The target is extracellular metalloproteinase 3.

Target sequence: MPATDALPNVDAQEPPLTKTEREICKAYGGWGSFMQSMGLKPWESDDAEEGKAIIAAFASDKEEEDKTANKTSNANSGAGRG

Starting minibinder: PPMTRMEKLRRVTLMMRYRVDLIAEAAKRSGRPPDVSAEDIRRILQELGREAGVDISRTIRELVEIFRRRLRRLLAQ

This is the structural model for those sequences.
Amino acid sequence: MPATDALPNVDAQEPPLTKTEREICKAYGGWGSFMQSMGLKPWESDDAEEGKAIIAAFASDKEEEDKTANKTSNANSGAGRG
Amino acid sequence: PPMTRMEKLRRVTLMMRYRVDLIAEAAKRSGRPPDVSAEDIRRILQELGREAGVDISRTIRELVEIFRRRLRRLLAQ
Repeated sequence: MPATDALPNVDAQEPPLTKTEREICKAYGGWGSFMQSMGLKPWESDDAEEGKAIIAAFASDKEEEDKTANKTSNANSGAGRG
Repeated sequence: PPMTRMEKLRRVTLMMRYRVDLIAEAAKRSGRPPDVSAEDIRRILQELGREAGVDISRTIRELVEIFRRRLRRLLAQ
């Protein structure tokens, strides 16, 4: 039964997200799925704030990972290396 | 979803939330402020990161702030 009676606009409750945050959000299947994965209720303002802080922390971590991967790519791959 | 760094960070977050909720409950029952500092929160998070097999050094500062804020909200209820 898909009638969760959860607010029909769960994904519409998405706060403003940076590009990296949206990528993470998308990997979880959307804002509602991300919040559910974190055990948080998007319609609760405290939970929404907590979820936003969590995805921001995850995004910050991912951006640092990307910098490291980019640095490693320069050392190991470089286009046309073979 | 993949069993990636992101999944491990999620687990740390969920486990820490349960820990903070227990701390808040105990403080409410005792009627005393919790004897849990930001350093204690950081230490618990580090332990959880080790248990989940994820290096949380880049996120630890933000996670501490998240859970300090949560604890304050629960106690201000």

Every structure and outcome here is predicted, and none is measured.

## Trial 1: Along helix 3

Does the binder with E62F+I66L+R73F hold the target as well as the starting design? No, its predicted hold is far weaker. In the starting binder, E62 rests against target A57, I66 against target A53 and I54, and R73 against target D46. The variant cannot be placed reliably on the target, so there are no new contacts to explain the loss.

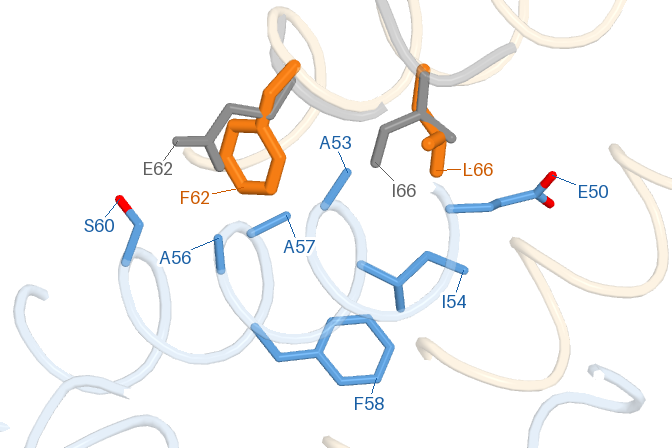
I66L and E62F overlaid on the starting pose near target A53, I54 and A57, with old side chains gray, new ones orange and target residues blue. Dashes in these pictures mark polar contacts in a single prediction; the text counts only contacts that most of the models share.

## Trial 2: The loop and position 66

Is R58E+T59S+I66T expected to raise or reduce affinity? It is expected to reduce it. Binder R58 forms a salt bridge with target D61, whereas glutamate loses that bridge and puts a negative charge beside target E64. Binder S59 shifts from target D61 to A57, and T66 keeps target A53 but loses I54. Charge repulsion and thinner packing plausibly outweigh the hydrogen bonds that binder E62 gains.

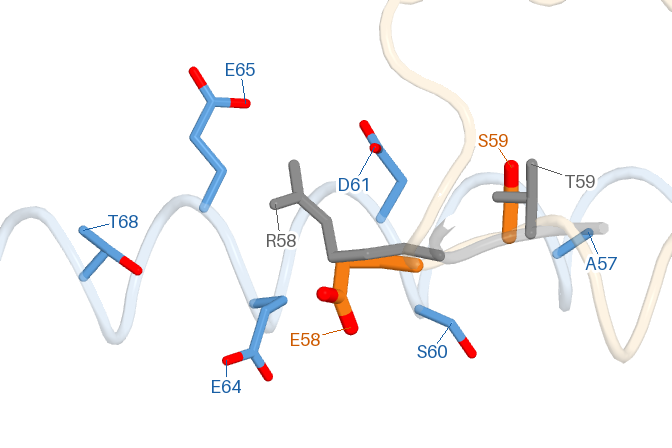
R58E and T59S near target A57, D61 and E64.

## Trial 3: Positions 58 and 66

Should R58Q+I66E bind worse than the current lead, still the starting design? Yes, it is predicted to bind far worse. Glutamine removes the charge that pairs with target D61, and glutamate puts an acid where isoleucine meets the nonpolar target A53 and I54. Either could hurt, but the model gives no dependable arrangement to check.

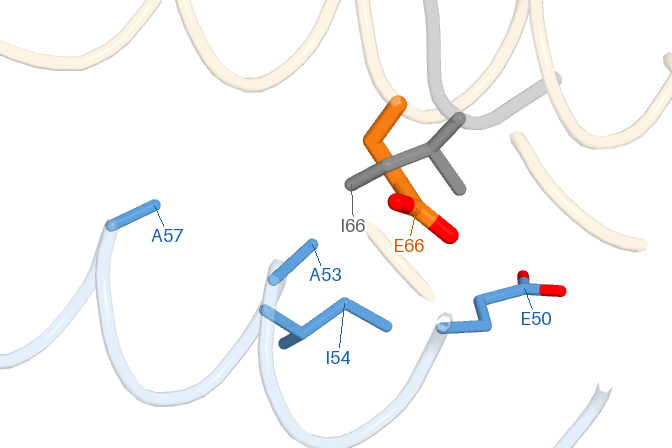
I66E near target E50, A53 and I54.

## Trial 4: Early in helix 1

Is M6V+L9I likely to gain or lose affinity? It is likely to lose some. Binder M6 reaches target I24, Y28 and F58, while the shorter valine makes no lasting contact. Isoleucine at binder position 9 keeps leucine's partners, target F58 and D61, so the lost reach at position 6 is the more probable cause.

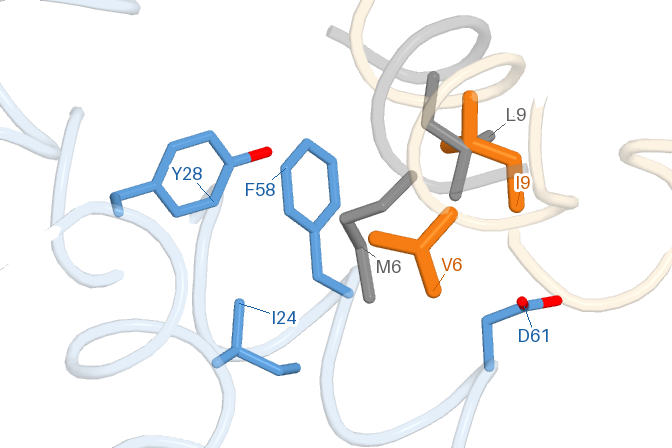
M6V and L9I beside target I24, Y28, F58 and D61.

## Trial 5: Positions 10 and 59

Is R10T+T59I a poorer binder than the current lead? No, it is predicted to be a better one, and both edits carry forward. Binder T10 gives up arginine's hydrogen bond to the backbone of target S37 but makes one to target Y28, while staying against Y28 and M38. Binder I59 adds target A57 and F58 to threonine's contact with D61.

A compact hydroxyl-bearing side chain and extra nonpolar surface could both help, as could a new salt bridge from binder R69 to target E49.

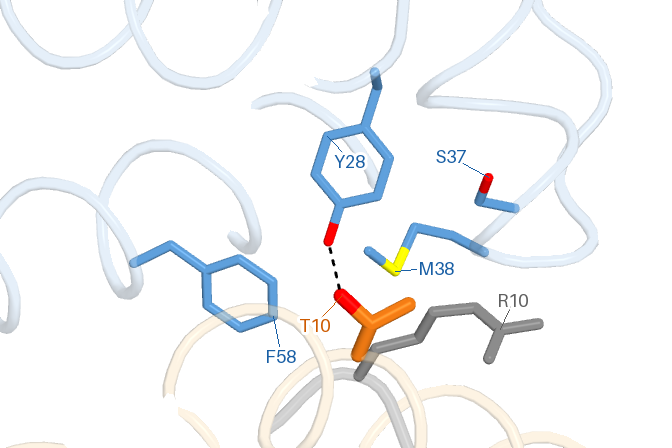
R10T among target Y28, S37, M38 and F58.

## Trial 6: Positions 9, 66 and 70

Would L9A+I66M+R70Q loosen the binder's grip? Yes, the modelled grip loosens greatly. Binder A9 still touches target F58, and M66 keeps target A53 and I54 while adding E50. The clearest loss is binder R70's salt bridge to target E50, since neutral glutamine finds no stable partner. That may contribute, along with binder R17 losing its hydrogen bond to the backbone of target G39.

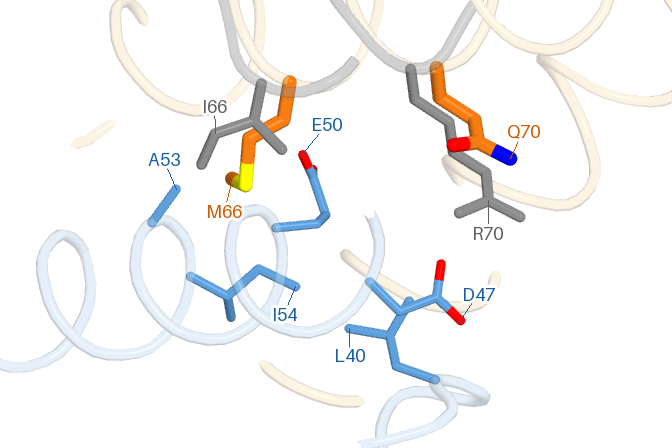
I66M and R70Q near target E50, A53 and I54.

## Trial 7: Positions 6, 13 and 70

Does M6Q+T13A+R70M hold on as well as the current lead? No, it is predicted to hold less well. Polar Q6 keeps target Y28 but loses I24 and F58. Binder T13 sits against target M38 and I54, whereas alanine only grazes M38 and F58. Binder M70 touches target E50 but cannot form the salt bridge. Each edit gives something up, so the cost may be shared.

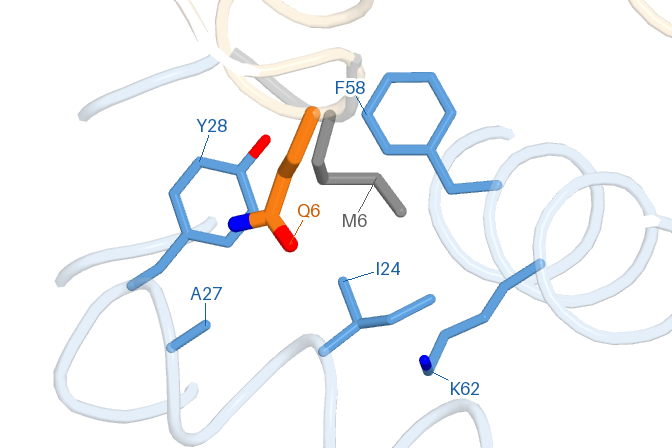
M6Q beside target I24, Y28 and F58.

## Trial 8: Positions 10 and 49

Should we expect T10R+G49A to enhance or reduce affinity? The expectation is a reduction. Restoring arginine regains contact with target S37 but loses threonine's hydrogen bond to target Y28. Binder position 49, in helix 2, has no persistent target contact with either residue. Together with trial 5, this suggests that threonine suits position 10, although neither trial changes it alone.

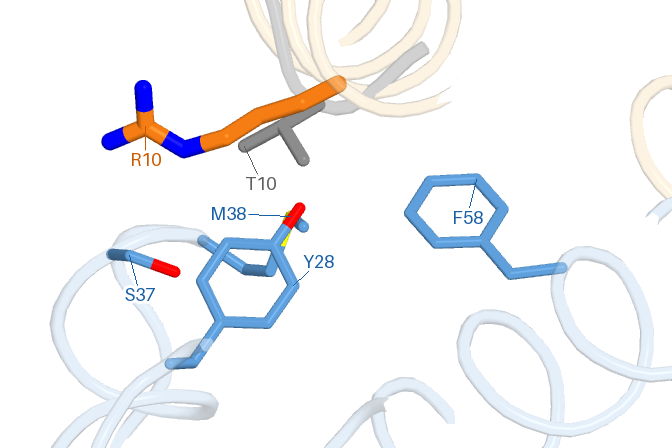
T10R among target Y28, S37 and M38.

## Trial 9: Positions 5, 14 and 70

Should R5M+L14F+R70K bind worse than the current lead? Yes, far worse in the prediction. Methionine loses binder R5's salt bridge to target D61. Binder F14 presses on target M38 and G39, which leucine only brushes, and neighboring T13 trades target M38 and I54 for F58. Binder K70 preserves the salt bridge to target E50, so the contacts point toward the two helix 1 edits without clearing lysine.

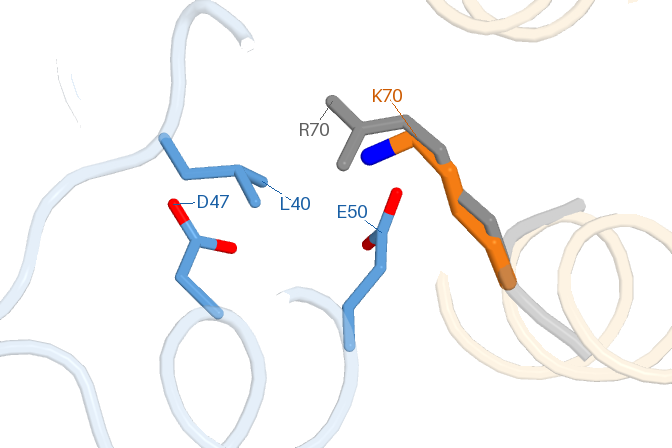
R70K near target L40, D47 and E50.

## Trial 10: Positions 1, 13 and 62

Is affinity likely to rise or fall with P1N+T13V+E62R? It is likely to rise, and this variant becomes the current lead. Valine swaps threonine's hydroxyl for a methyl group, keeping target M38 and I54 and adding F58, which looks a better match for that nonpolar patch.

Binder R62 keeps target A57 and adds S60, and its positive charge may suit this acidic target helix. Binder position 1 has no settled target contact before or after. The gain cannot be assigned to any one edit.

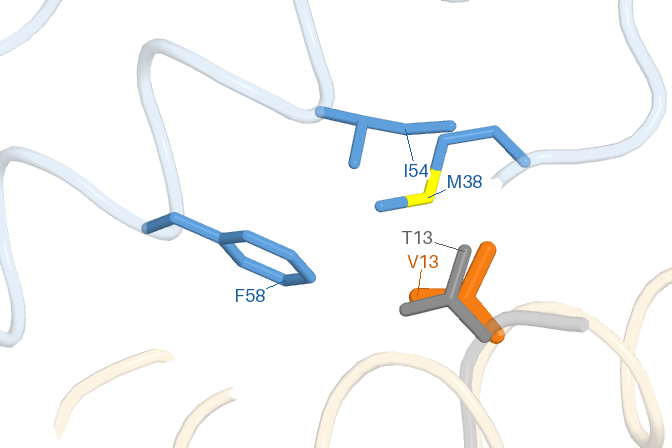
T13V beside target M38, I54 and F58.

## Trial 11: Positions 13 and 62

Does V13H+R62M make a poorer binder than the current lead? Yes, it is computed to be poorer. Histidine retains target M38 and I54 but loses F58, perhaps because a polar ring fits this patch less well than valine. Binder M62 keeps target A57 and S60 and adds A56, but it drops the positive charge, which may also matter.

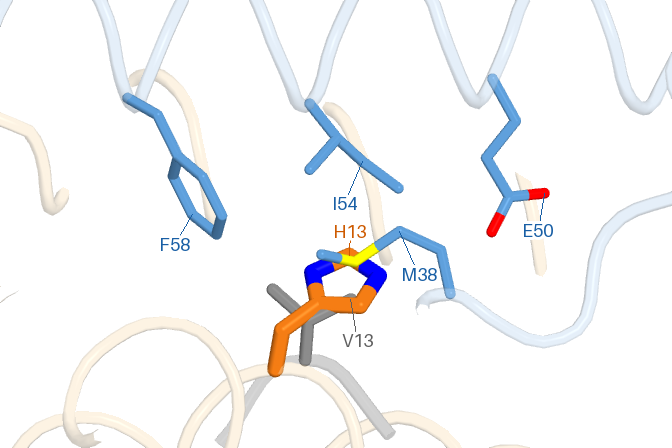
V13H near target M38, E50, I54 and F58.

## Trial 12: Positions 6 and 61

Would the binder lose grip with M6L+R61G? No, its predicted grip stays about the same, and the current lead is kept. Leucine meets target I24 and F58 just as methionine does, apparently supplying the reach that valine lacks and the nonpolar tip that glutamine lacks. Binder position 61, in helix 3, holds no regular target contact either way.

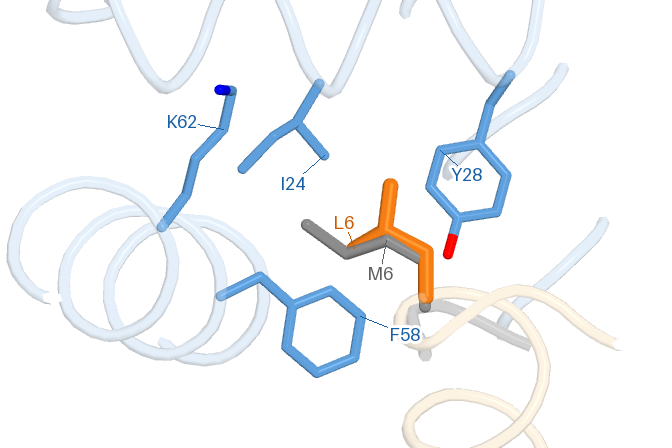
M6L beside target I24, Y28 and F58.

## Trial 13: Positions 6 and 51

Does M6L+E51Q hold the target as well as the current lead? Yes, about as well in the prediction, so neither edit is adopted. Binder L6 keeps target I24 and F58, and here it also touches target Y28 and hydrogen bonds to it through its own backbone. These additions bring no evident gain. Binder position 51, in helix 2, remains without a steady partner on the target.

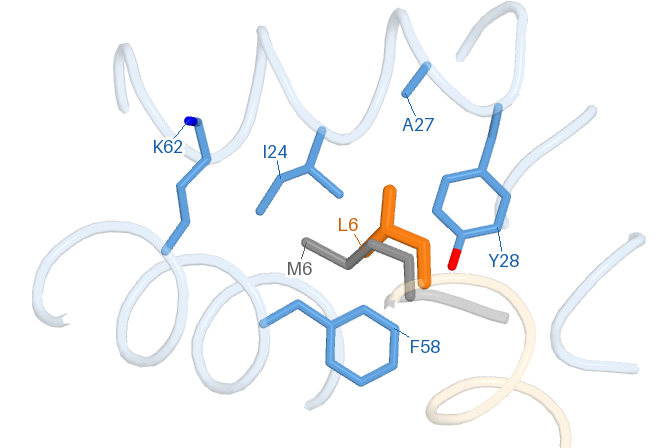
M6L among target I24, A27, Y28 and F58.

## Trial 14: Positions 6 and 75

Is M6L+L75A expected to strengthen or weaken binding? It is expected to do neither, and the current lead stands. Leucine again preserves methionine's contacts with target I24 and F58. Binder position 75, late in helix 3, makes no lasting target contact, which may be why trimming it is tolerated.

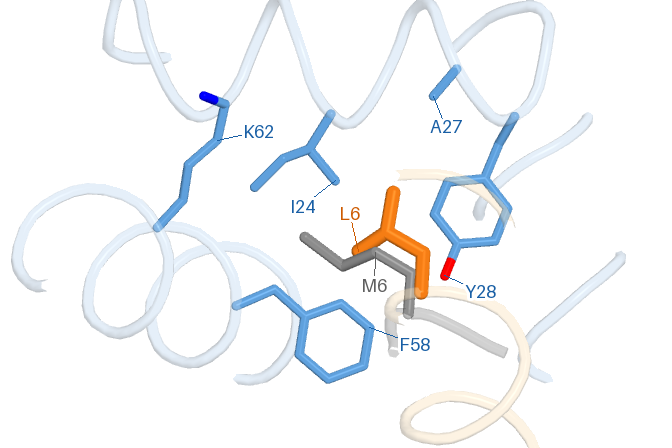
M6L near target I24, F58 and K62.

## Trial 15: Positions 6, 23 and 67

Should M6L+I23L+F67M bind worse than the current lead? No, it is predicted to bind about the same, and the edits are not carried forward. Binder L6 repeats its contacts from trial 13, and position 23 still does not engage the target. Binder F67 only skims target E50, so methionine probably gives up little by losing that touch.

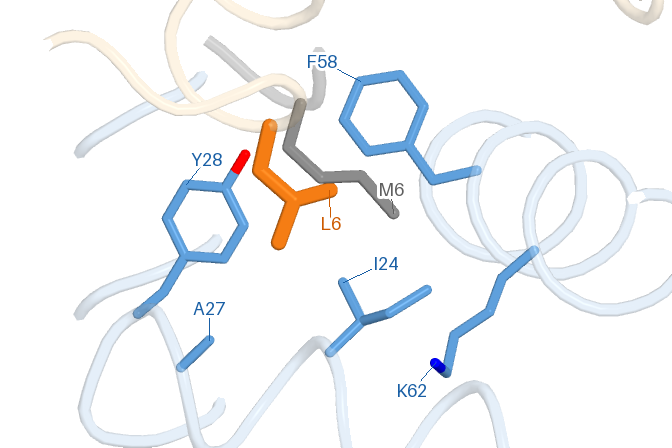
M6L with target I24, A27, Y28 and F58.

## Trial 16: Positions 5, 59 and 73

Is R5Q+I59V+R73Y likely to gain or lose affinity? It is likely to lose a great deal. Binder V59 keeps isoleucine's contacts with target A57 and D61, but two salt bridges disappear. Binder Q5 hardly reaches target D61, and Y73 stays against target D46 without arginine's bridge to E50. Removing two positive charges opposite an acidic surface is the most plausible explanation.

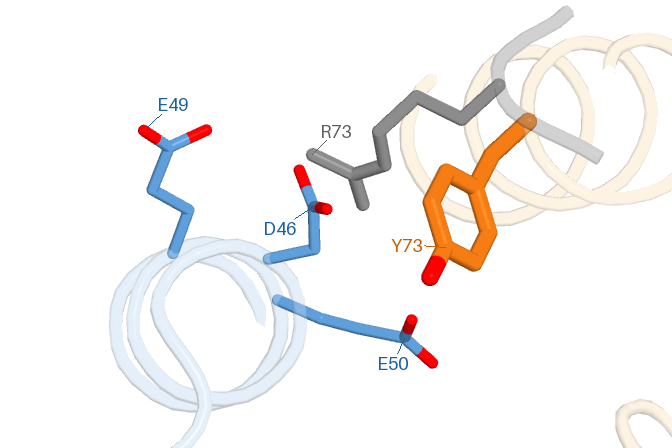
R73Y near target D46, E49 and E50.

## What the predictions favor

The best design overall comes from trial 10 and carries P1N+R10T+T13V+T59I+E62R relative to the start.

Its sequence: NPMTRMEKLTRVVLMMRYRVDLIAEAAKRSGRPPDVSAEDIRRILQELGREAGVDISRIIRRLVEIFRRRLRRLLAQ

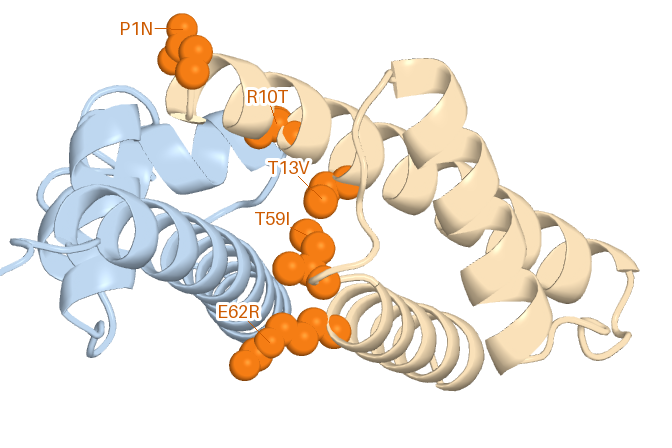
The whole final complex, with the target pale blue, the binder pale orange and side chains that differ from the start as orange spheres.

The predictions favor nonpolar side chains of suitable size at the center of the interface. Binder position 6 takes methionine or leucine against target I24 and F58, and valine at 13 meets target M38, I54 and F58. Isoleucine at 59 lies on target A57 and D61, and isoleucine at 66 covers target A53 and I54. Beside this patch, threonine at binder position 10 hydrogen bonds to target Y28.

Around that center, they favor positive charge. Binder R5 and R58 pair with target D61, R70 and R73 pair with target E50, and R62 lies along target A57 and S60.

Every trial combines edits, so preferences at single positions remain inferences. With that caution, the predictions argue against neutralizing or reversing those arginines, replacing binder I66, putting valine or glutamine at position 6, restoring arginine at 10, or using alanine or histidine at 13.